The target was an HTH hxlR-type domain-containing protein.

Target sequence: MSKEVMEETTAGENLLCPIRYAIDIVGGKWKLPIICMLAGGLPTRYSSIKRKLTGVTNMMLAQSLKELEAAGLVHREQYNEIPPRVEYTLTEKGKSMIPPLVKLAEWGAAHIREDKTCAAFCERCQSMK

Starting binder sequence: PEFDPAAFAEFQNTPEFRRAHRRQMKVVEDSGDDESGIIAAFLFVLYILMLFEERERRRRRRQ

Predicted complex (target, then binder):
């Protein structure tokens, strides 16, 4: 075992577990876009989610929704109509992820304006479009 | 100010949102299934949320 693994196990184990949990929970290409899409609070059908996420396959979307549901971030509700309707919403746990993301975006906005090199960075960022 | 889901739902029905969504979704679509995909996903959500919050900040100032 490396010194980093031993140190992690002894001194910092509790601190790294919650950080890795948060990253693993939102990991992947599609989970954050799904969370963002559902942030408005309106129940949303699978077909609507798929239509808005250009390029996502049925396999990837179904897997991403399954993982989000398993993590307790998304709630799947089936209404026994004819034909059956399935809708997705954020749980309270899922909704609680939005404020931290907003704070991260706000931090960048605040500090880029304070940086005297801001103009050069903004020009490079826009040219990358 | 605290994130307002109802205001965000209203924003999702605007041409401004549609333009931002289309632009950022293309970045996600063009990314791989590796670390580049994770970065693209963060860019997507952070850009959309920042755009919404700046729009809400302007609205509050005018009111």
């Amino acid at each position: 075992m490396s010194k980093e693994v031993m140190e992690e196990t002894t001194a910092g184990e509790n601190l790294l577990c919650p950080i890795r949990y948060a990253i693993d929970i939102v990991g992947g290409k599609w989970k954050l876009p799904i969370i963002c899409m559902l942030a408005g609070g309106l129940p949303t059908r699978y077909s609507s989610i798929k239509r808005k996420l250009t390029g996502v396959t049925n396999m990837m979307l179904a897997q991403s929704l399954k993982e989000l549901e398993a993590a307790g971030l998304v709630h799947r509700e089936q209404y026994n109509e004819i034909p059956p309707r399935v809708e997705y919403t954020l749980t309270e746990k899922g909704k609680s992820m939005i404020p931290p993301l907003v704070k991260l975006a706000e931090w960048g906005a605040a500090h880029i304006r304070e940086d005297k090199t801001c103009a050069a960075f903004c020009e490079r960022c826009q040219s990358m479009k | 100010p605290e994130f307002d889901p109802a205001a965000f739902a209203e924003f999702q029905n605007t041409p401004e949102f549609r333009r931002a969504h289309r632009r950022q979704m293309k970045v996600v679509e063009d990314s791989g299934d590796d670390e580049s995909g994770i970065i693209a996903a963060f860019l997507f959500v952070l850009y959309i949320l920042m755009l919404f919050e700046e729009r809400e900040r302007r609205r509050r100032r005018r009111q």

All structures and binding effects described here came from computational prediction, not from experiments at the bench.

The first step, F3Q+M50E+E54R, had a strongly detrimental predicted effect on affinity. In the starting design, our reference, binder F3 lay against target A39 and I98, M50 rested on target A105, and E54 only grazed target R113. The variant could not be placed reliably. Making two hydrophobic contact residues polar was a plausible cause, though the mutations could not be separated.

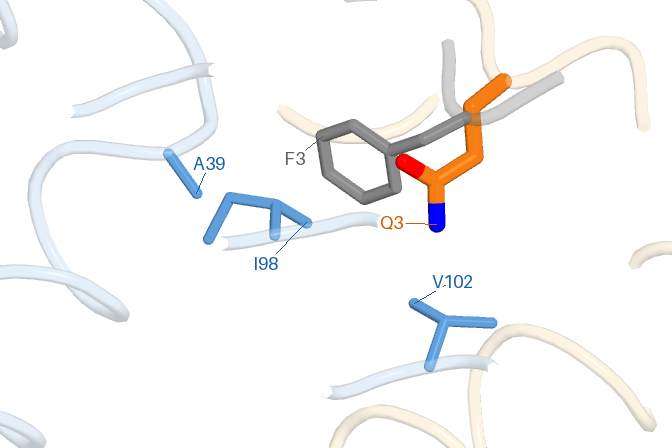
F3Q near target A39, I98 and V102, with the variant laid onto the reference pose (old side chain gray, new one orange, target residues blue). Each close-up shows one of several predicted models, with close polar atoms joined by dashes; the text goes by what most predictions agree on, which may be fewer bonds.

Basically, A6L+F8L+L49I pushed predicted binding sharply downward. In the binder's first helix, A6 had skimmed target G40 while F8 covered target C36, A39 and G40. In the third helix, L49 had met target I98, L101 and V102. No trustworthy pose emerged. All three replacements were hydrophobic, which suggested that shape mattered as well as greasiness.

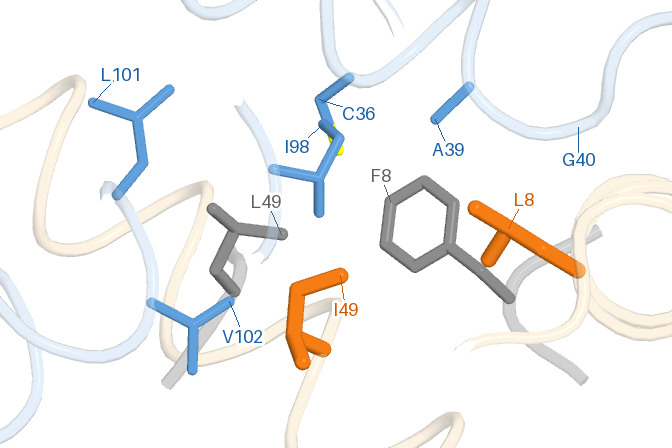
F8L and L49I with target C36, A39, G40, I98, L101 and V102.

The short version for I38F: likely better binding. In the binder's third helix, isoleucine had touched target G28, whereas phenylalanine reached target V26, G27 and L32, and binder F42 picked up target L104. Glycines leave the backbone exposed, and a broad, flat ring probably covered that surface better. This variant became the reference.

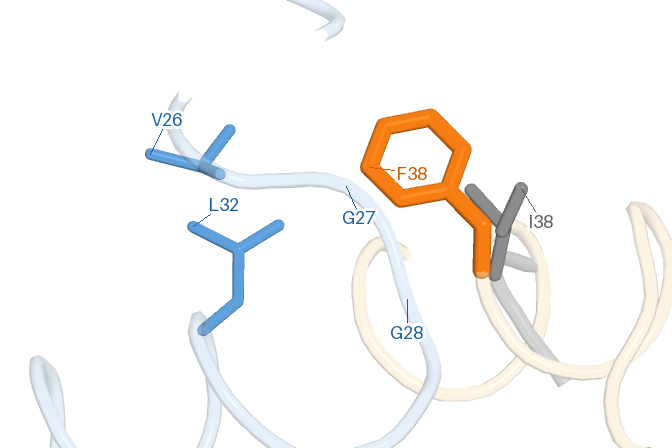
I38F beside target V26, G27, G28 and L32.

For A41L, the expected effect on affinity was severely detrimental. Binder A41 sat against target K29 and P33. Leucine added target W30, but the pose shifted. Binder D34 and F38 found new contacts around target K29, while V28 lost its hold on that lysine and P5 left target G40. The site apparently had too little room for leucine, so I38F alone was carried forward.

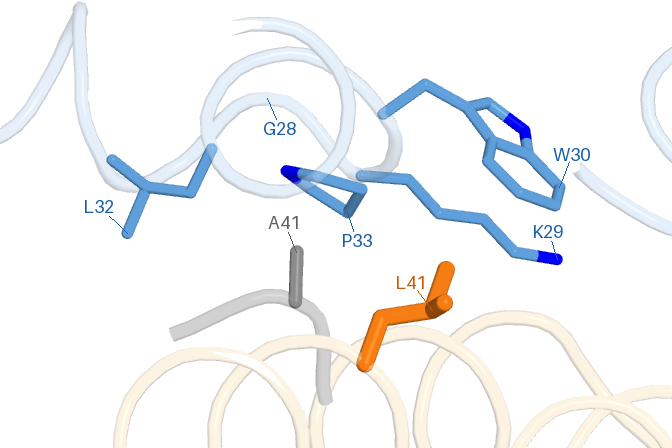
A41L among target G28, K29, W30, L32 and P33.

F3N+F42M+L49M drove modelled binding steeply downward. Binder F3 had covered target A39 and I98, F42 had met target L32 and L104, and L49 had met target L101 and V102. With a polar amide and two flexible methionines in their places, no dependable pose was found, so the damage could not be traced to one position.

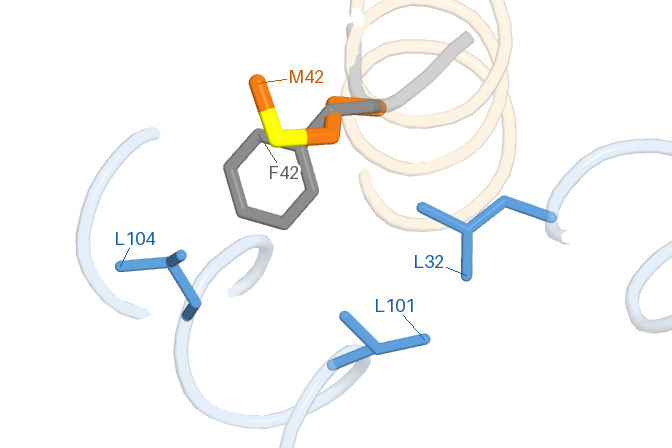
F42M near target L32, L101 and L104, with the variant laid onto the reference pose.

For E29S+F44Y, the short version was that binding likely improved. At the end of the binder's second helix, serine gave up glutamate's contact with target G55 but hydrogen-bonded to the backbone of target T54, keeping its own backbone bond to target K29. Y44 touched target P33 and C36, just as phenylalanine had. Binder R57 also no longer sat near the like-charged target R113. Any of these might have helped, and the pair joined the reference.

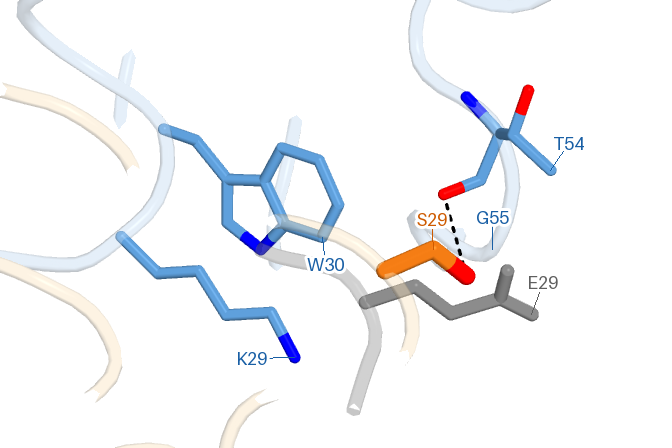
E29S with target K29, W30, T54 and G55.

The computed effect of S31A+M50R+E53V on affinity was beneficial. Binder A31 kept the loop's backbone hydrogen bond to target K29. In the third helix, M50 had by now been only brushing target A105, and arginine reached target A109. Valine traded E53's contact with target V102 for one with target E106, removing an acid that had sat beside another acid. Relief of that repulsion was an attractive explanation, but was not tested alone. All three mutations were kept in the new reference.

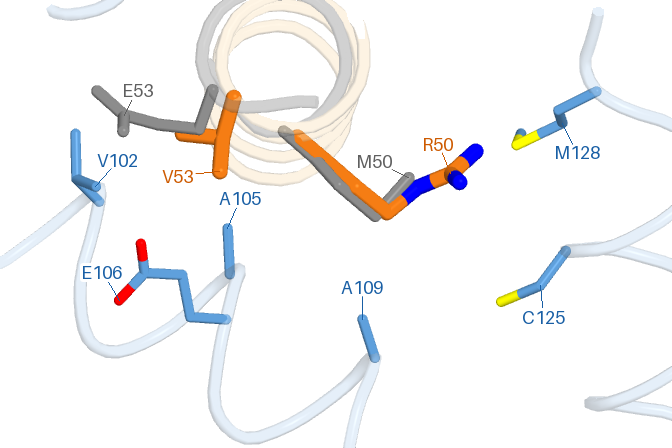
E53V and M50R with target V102, A105, E106, A109, C125 and M128.

G37Y pushed expected binding a long way down. This glycine in the binder's third helix lay just within reach of target G28 and K29. Tyrosine pressed against the lysine, and binder D33 lost its salt bridge to it, while A41 lost contact with it too. New contacts, from binder Q24 to target R124 and F42 to target L101, did not compensate. The ring probably crowded the site that held the lysine.

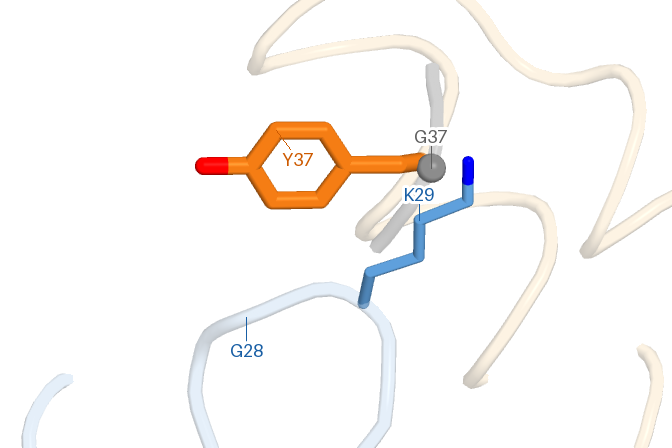
G37Y next to target G28 and K29.

In short, V27I+V45T likely made no difference to binding. Binder position 27 had no lasting target contact with either side chain. At 45, in the third helix, threonine kept valine's contact with target C36 but lost target L32. Its similar branched shape probably made it tolerable, and the reference stayed unchanged.

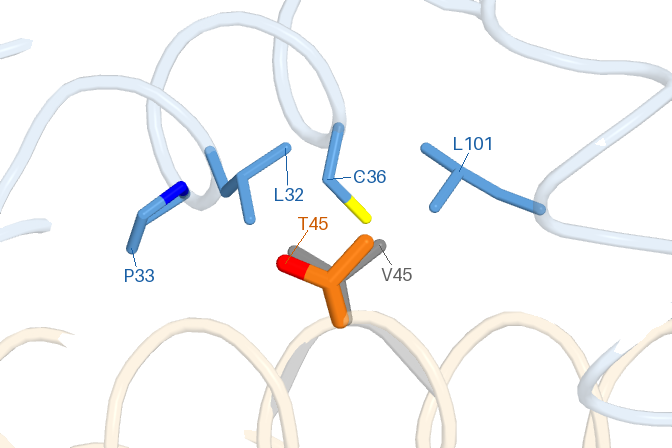
V45T with target L32, P33, C36 and L101.

The predicted effect of F3L+F8Y on affinity was detrimental. Binder L3 still met target A39 and I98. Y8 retained the contacts with target C36, A39 and G40, and even added a hydrogen bond to the C36 backbone. The contacts therefore did not explain the loss, and either mutation could have been responsible.

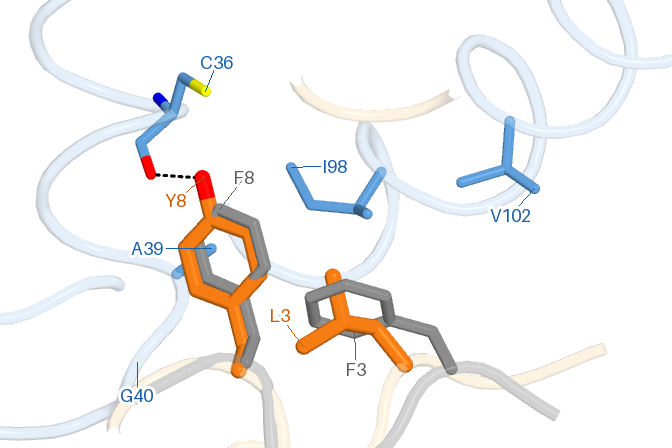
F8Y and F3L with target C36, A39, G40, I98 and V102.

N13E basically moved predicted binding nowhere. Neither asparagine nor glutamate at this position in the binder's first helix engaged the target consistently, so the added charge presumably had nothing to act on. It was not retained.

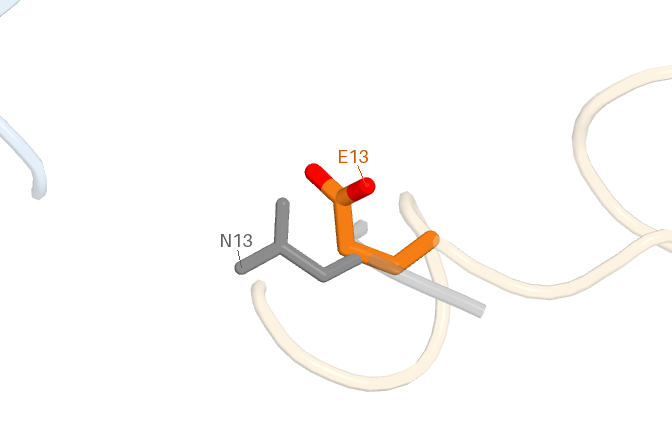
N13E, with no target residue close enough to be drawn.

The short version for V28E+S29L: likely much worse binding. Binder E28 kept valine's contacts with target K29 and W30, but put a charge beside the tryptophan ring. L29 lost the hydrogen bonds to target K29 and T54 and made only glancing contact, while binder M25 also left T54. The end of the second helix seemed to have come loose, though the blame could not be divided.

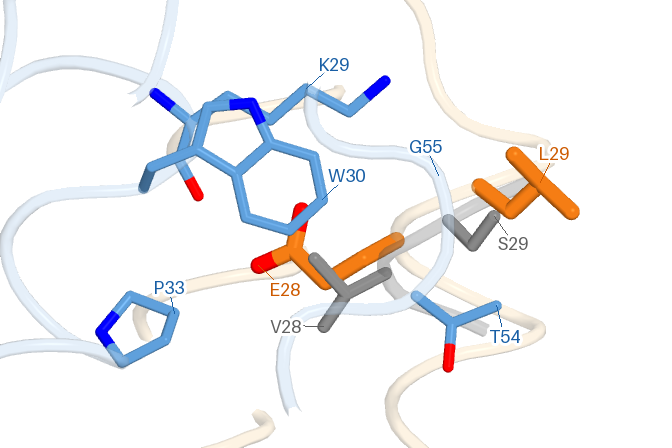
V28E and S29L with target K29, W30, P33, T54 and G55.

No effect on affinity was expected from F42L. Leucine in the binder's third helix held on to target L32 but no longer reached target L104. That further contact apparently counted for little, provided a hydrophobic side chain still met L32. The reference kept its phenylalanine.

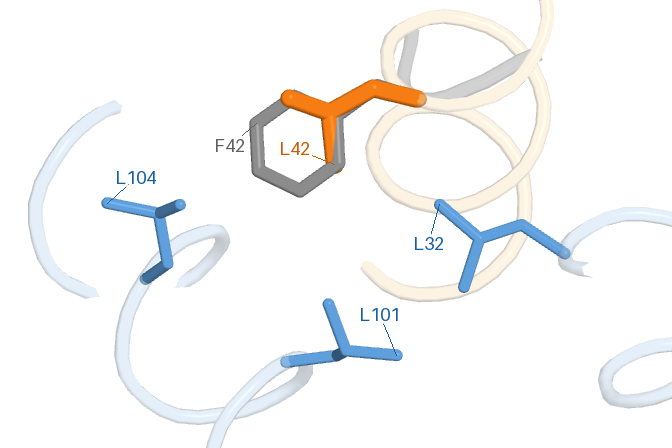
F42L near target L32, L101 and L104.

Basically, D30E left modelled binding where it was, and it was not adopted. Neither acid at the end of the binder's second helix made steady contact with the target. The neighbouring binder S29 lost its hydrogen bond to the target T54 backbone, which cautioned against crediting that bond alone for the earlier gain from E29S+F44Y.

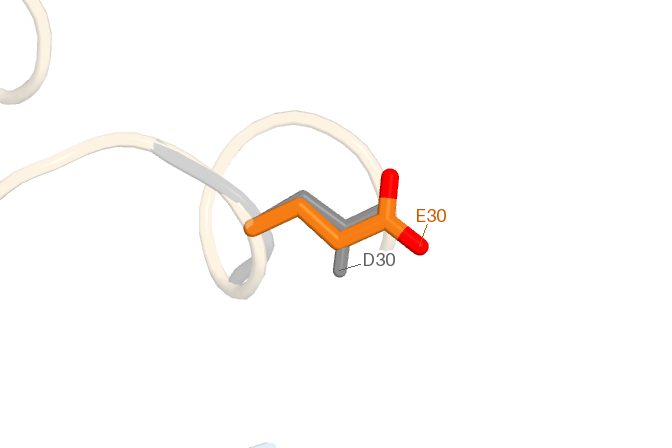
D30E, with no target residue near enough to be shown.

For F8L alone, the short answer was likely worse binding. Leucine kept target A39 but lost C36 and G40. Binder P5 also left target G40, Q12 switched its hydrogen bond from the backbone of target M37 to that of C36, and F3 gained target P99. The ring seemed to seat the first helix on this shallow patch. Its loss may have contributed to the larger drop with A6L+F8L+L49I.

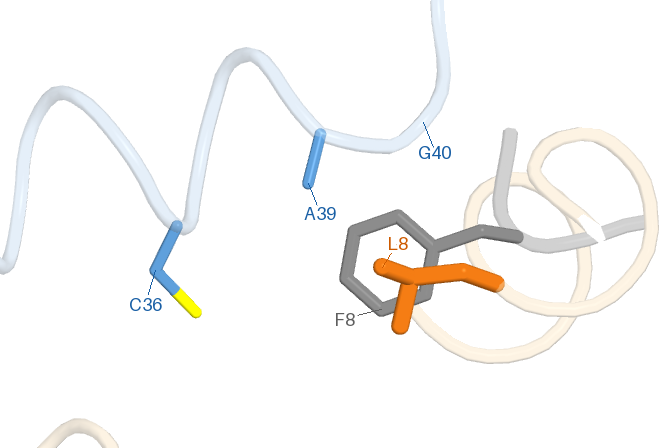
F8L against target C36, A39 and G40.

As for I39R+V45T+R61A, no change in affinity was predicted. Binder positions 39 and 61, both in the third helix, had no persistent target contact before or after. T45 again kept target C36 and lost L32, supporting the view that threonine was tolerated without offering an advantage. The reference stood.

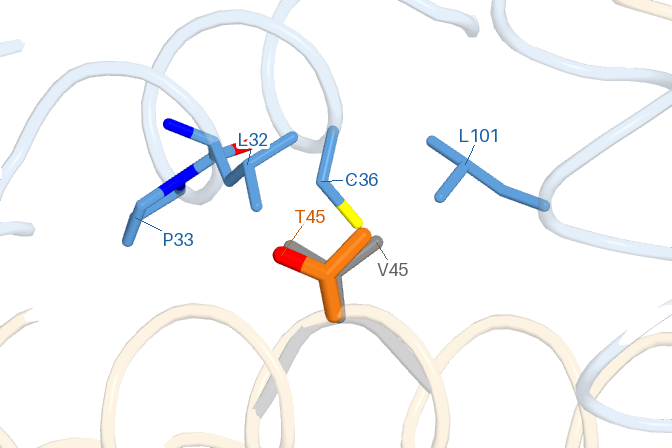
V45T alongside target L32, P33, C36 and L101.

G32P+A41G+V45T pushed computed binding downward. Proline in the binder's loop lost glycine's faint contact with target K29, and G41 only skimmed the surface that alanine had filled at target K29 and P33. T45 touched target C36 and hydrogen-bonded to the L32 backbone. Binder D33 lost its salt bridge to target K29, and F38 left target V26. Since threonine had been tolerated twice, suspicion fell on the stiffened loop, the missing methyl group, or both.

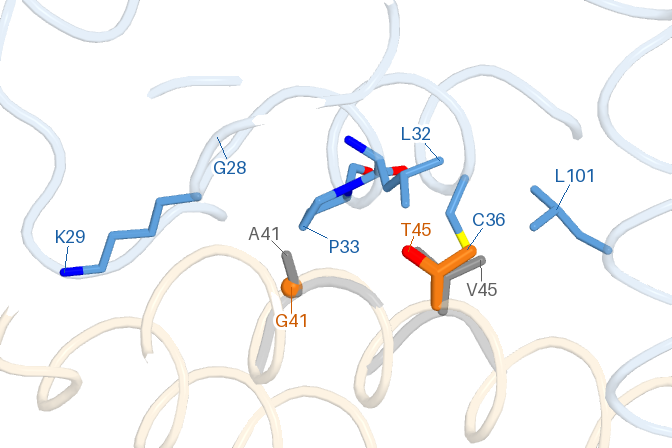
V45T and A41G with target G28, K29, L32, P33, C36 and L101.

The best design overall was the reference reached with S31A+M50R+E53V, which also carried I38F and E29S+F44Y. Its interface was modelled with confidence, and it was predicted to bind far better than the starting design.

Final binder sequence: PEFDPAAFAEFQNTPEFRRAHRRQMKVVSDAGDDESGFIAAFLYVLYILRLFVERERRRRRRQ

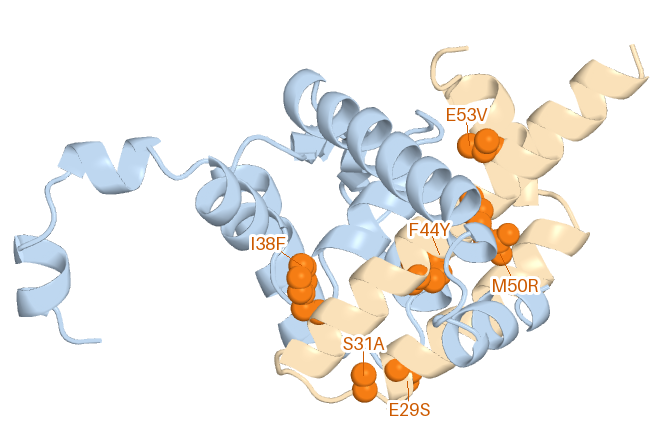
The whole final complex, with the target pale blue, the binder pale orange and the side chains that differ from the start shown as orange spheres.

Overall, the predictions favored a largely hydrophobic third helix on the binder, facing target L32, P33, C36, L101, V102 and L104. The one isolated gain came from phenylalanine at binder position 38, over target V26, G27, G28 and L32. Binder Y44, L46, I48 and L49 filled out this face, while 42 accepted leucine and 45 threonine. In the first helix, phenylalanine was favored at 8, over target C36, A39 and G40. Every variant that replaced the nearby binder F3 fared worse, though it was never changed alone.

Around target K29, the predictions favored leaving room: glycine at binder 37 and alanine at 41, with the D33 salt bridge and the backbone hydrogen bonds from V28, S29 and A31 intact. A small polar residue at binder 29, an uncharged one at 53 beside target E106, and arginine at 50 were favored too, but only as parts of combined steps. The predictions argued most clearly against adding bulk at 37 or 41 and trading the ring at 8 for leucine, and they showed no benefit from changing positions that did not touch the target.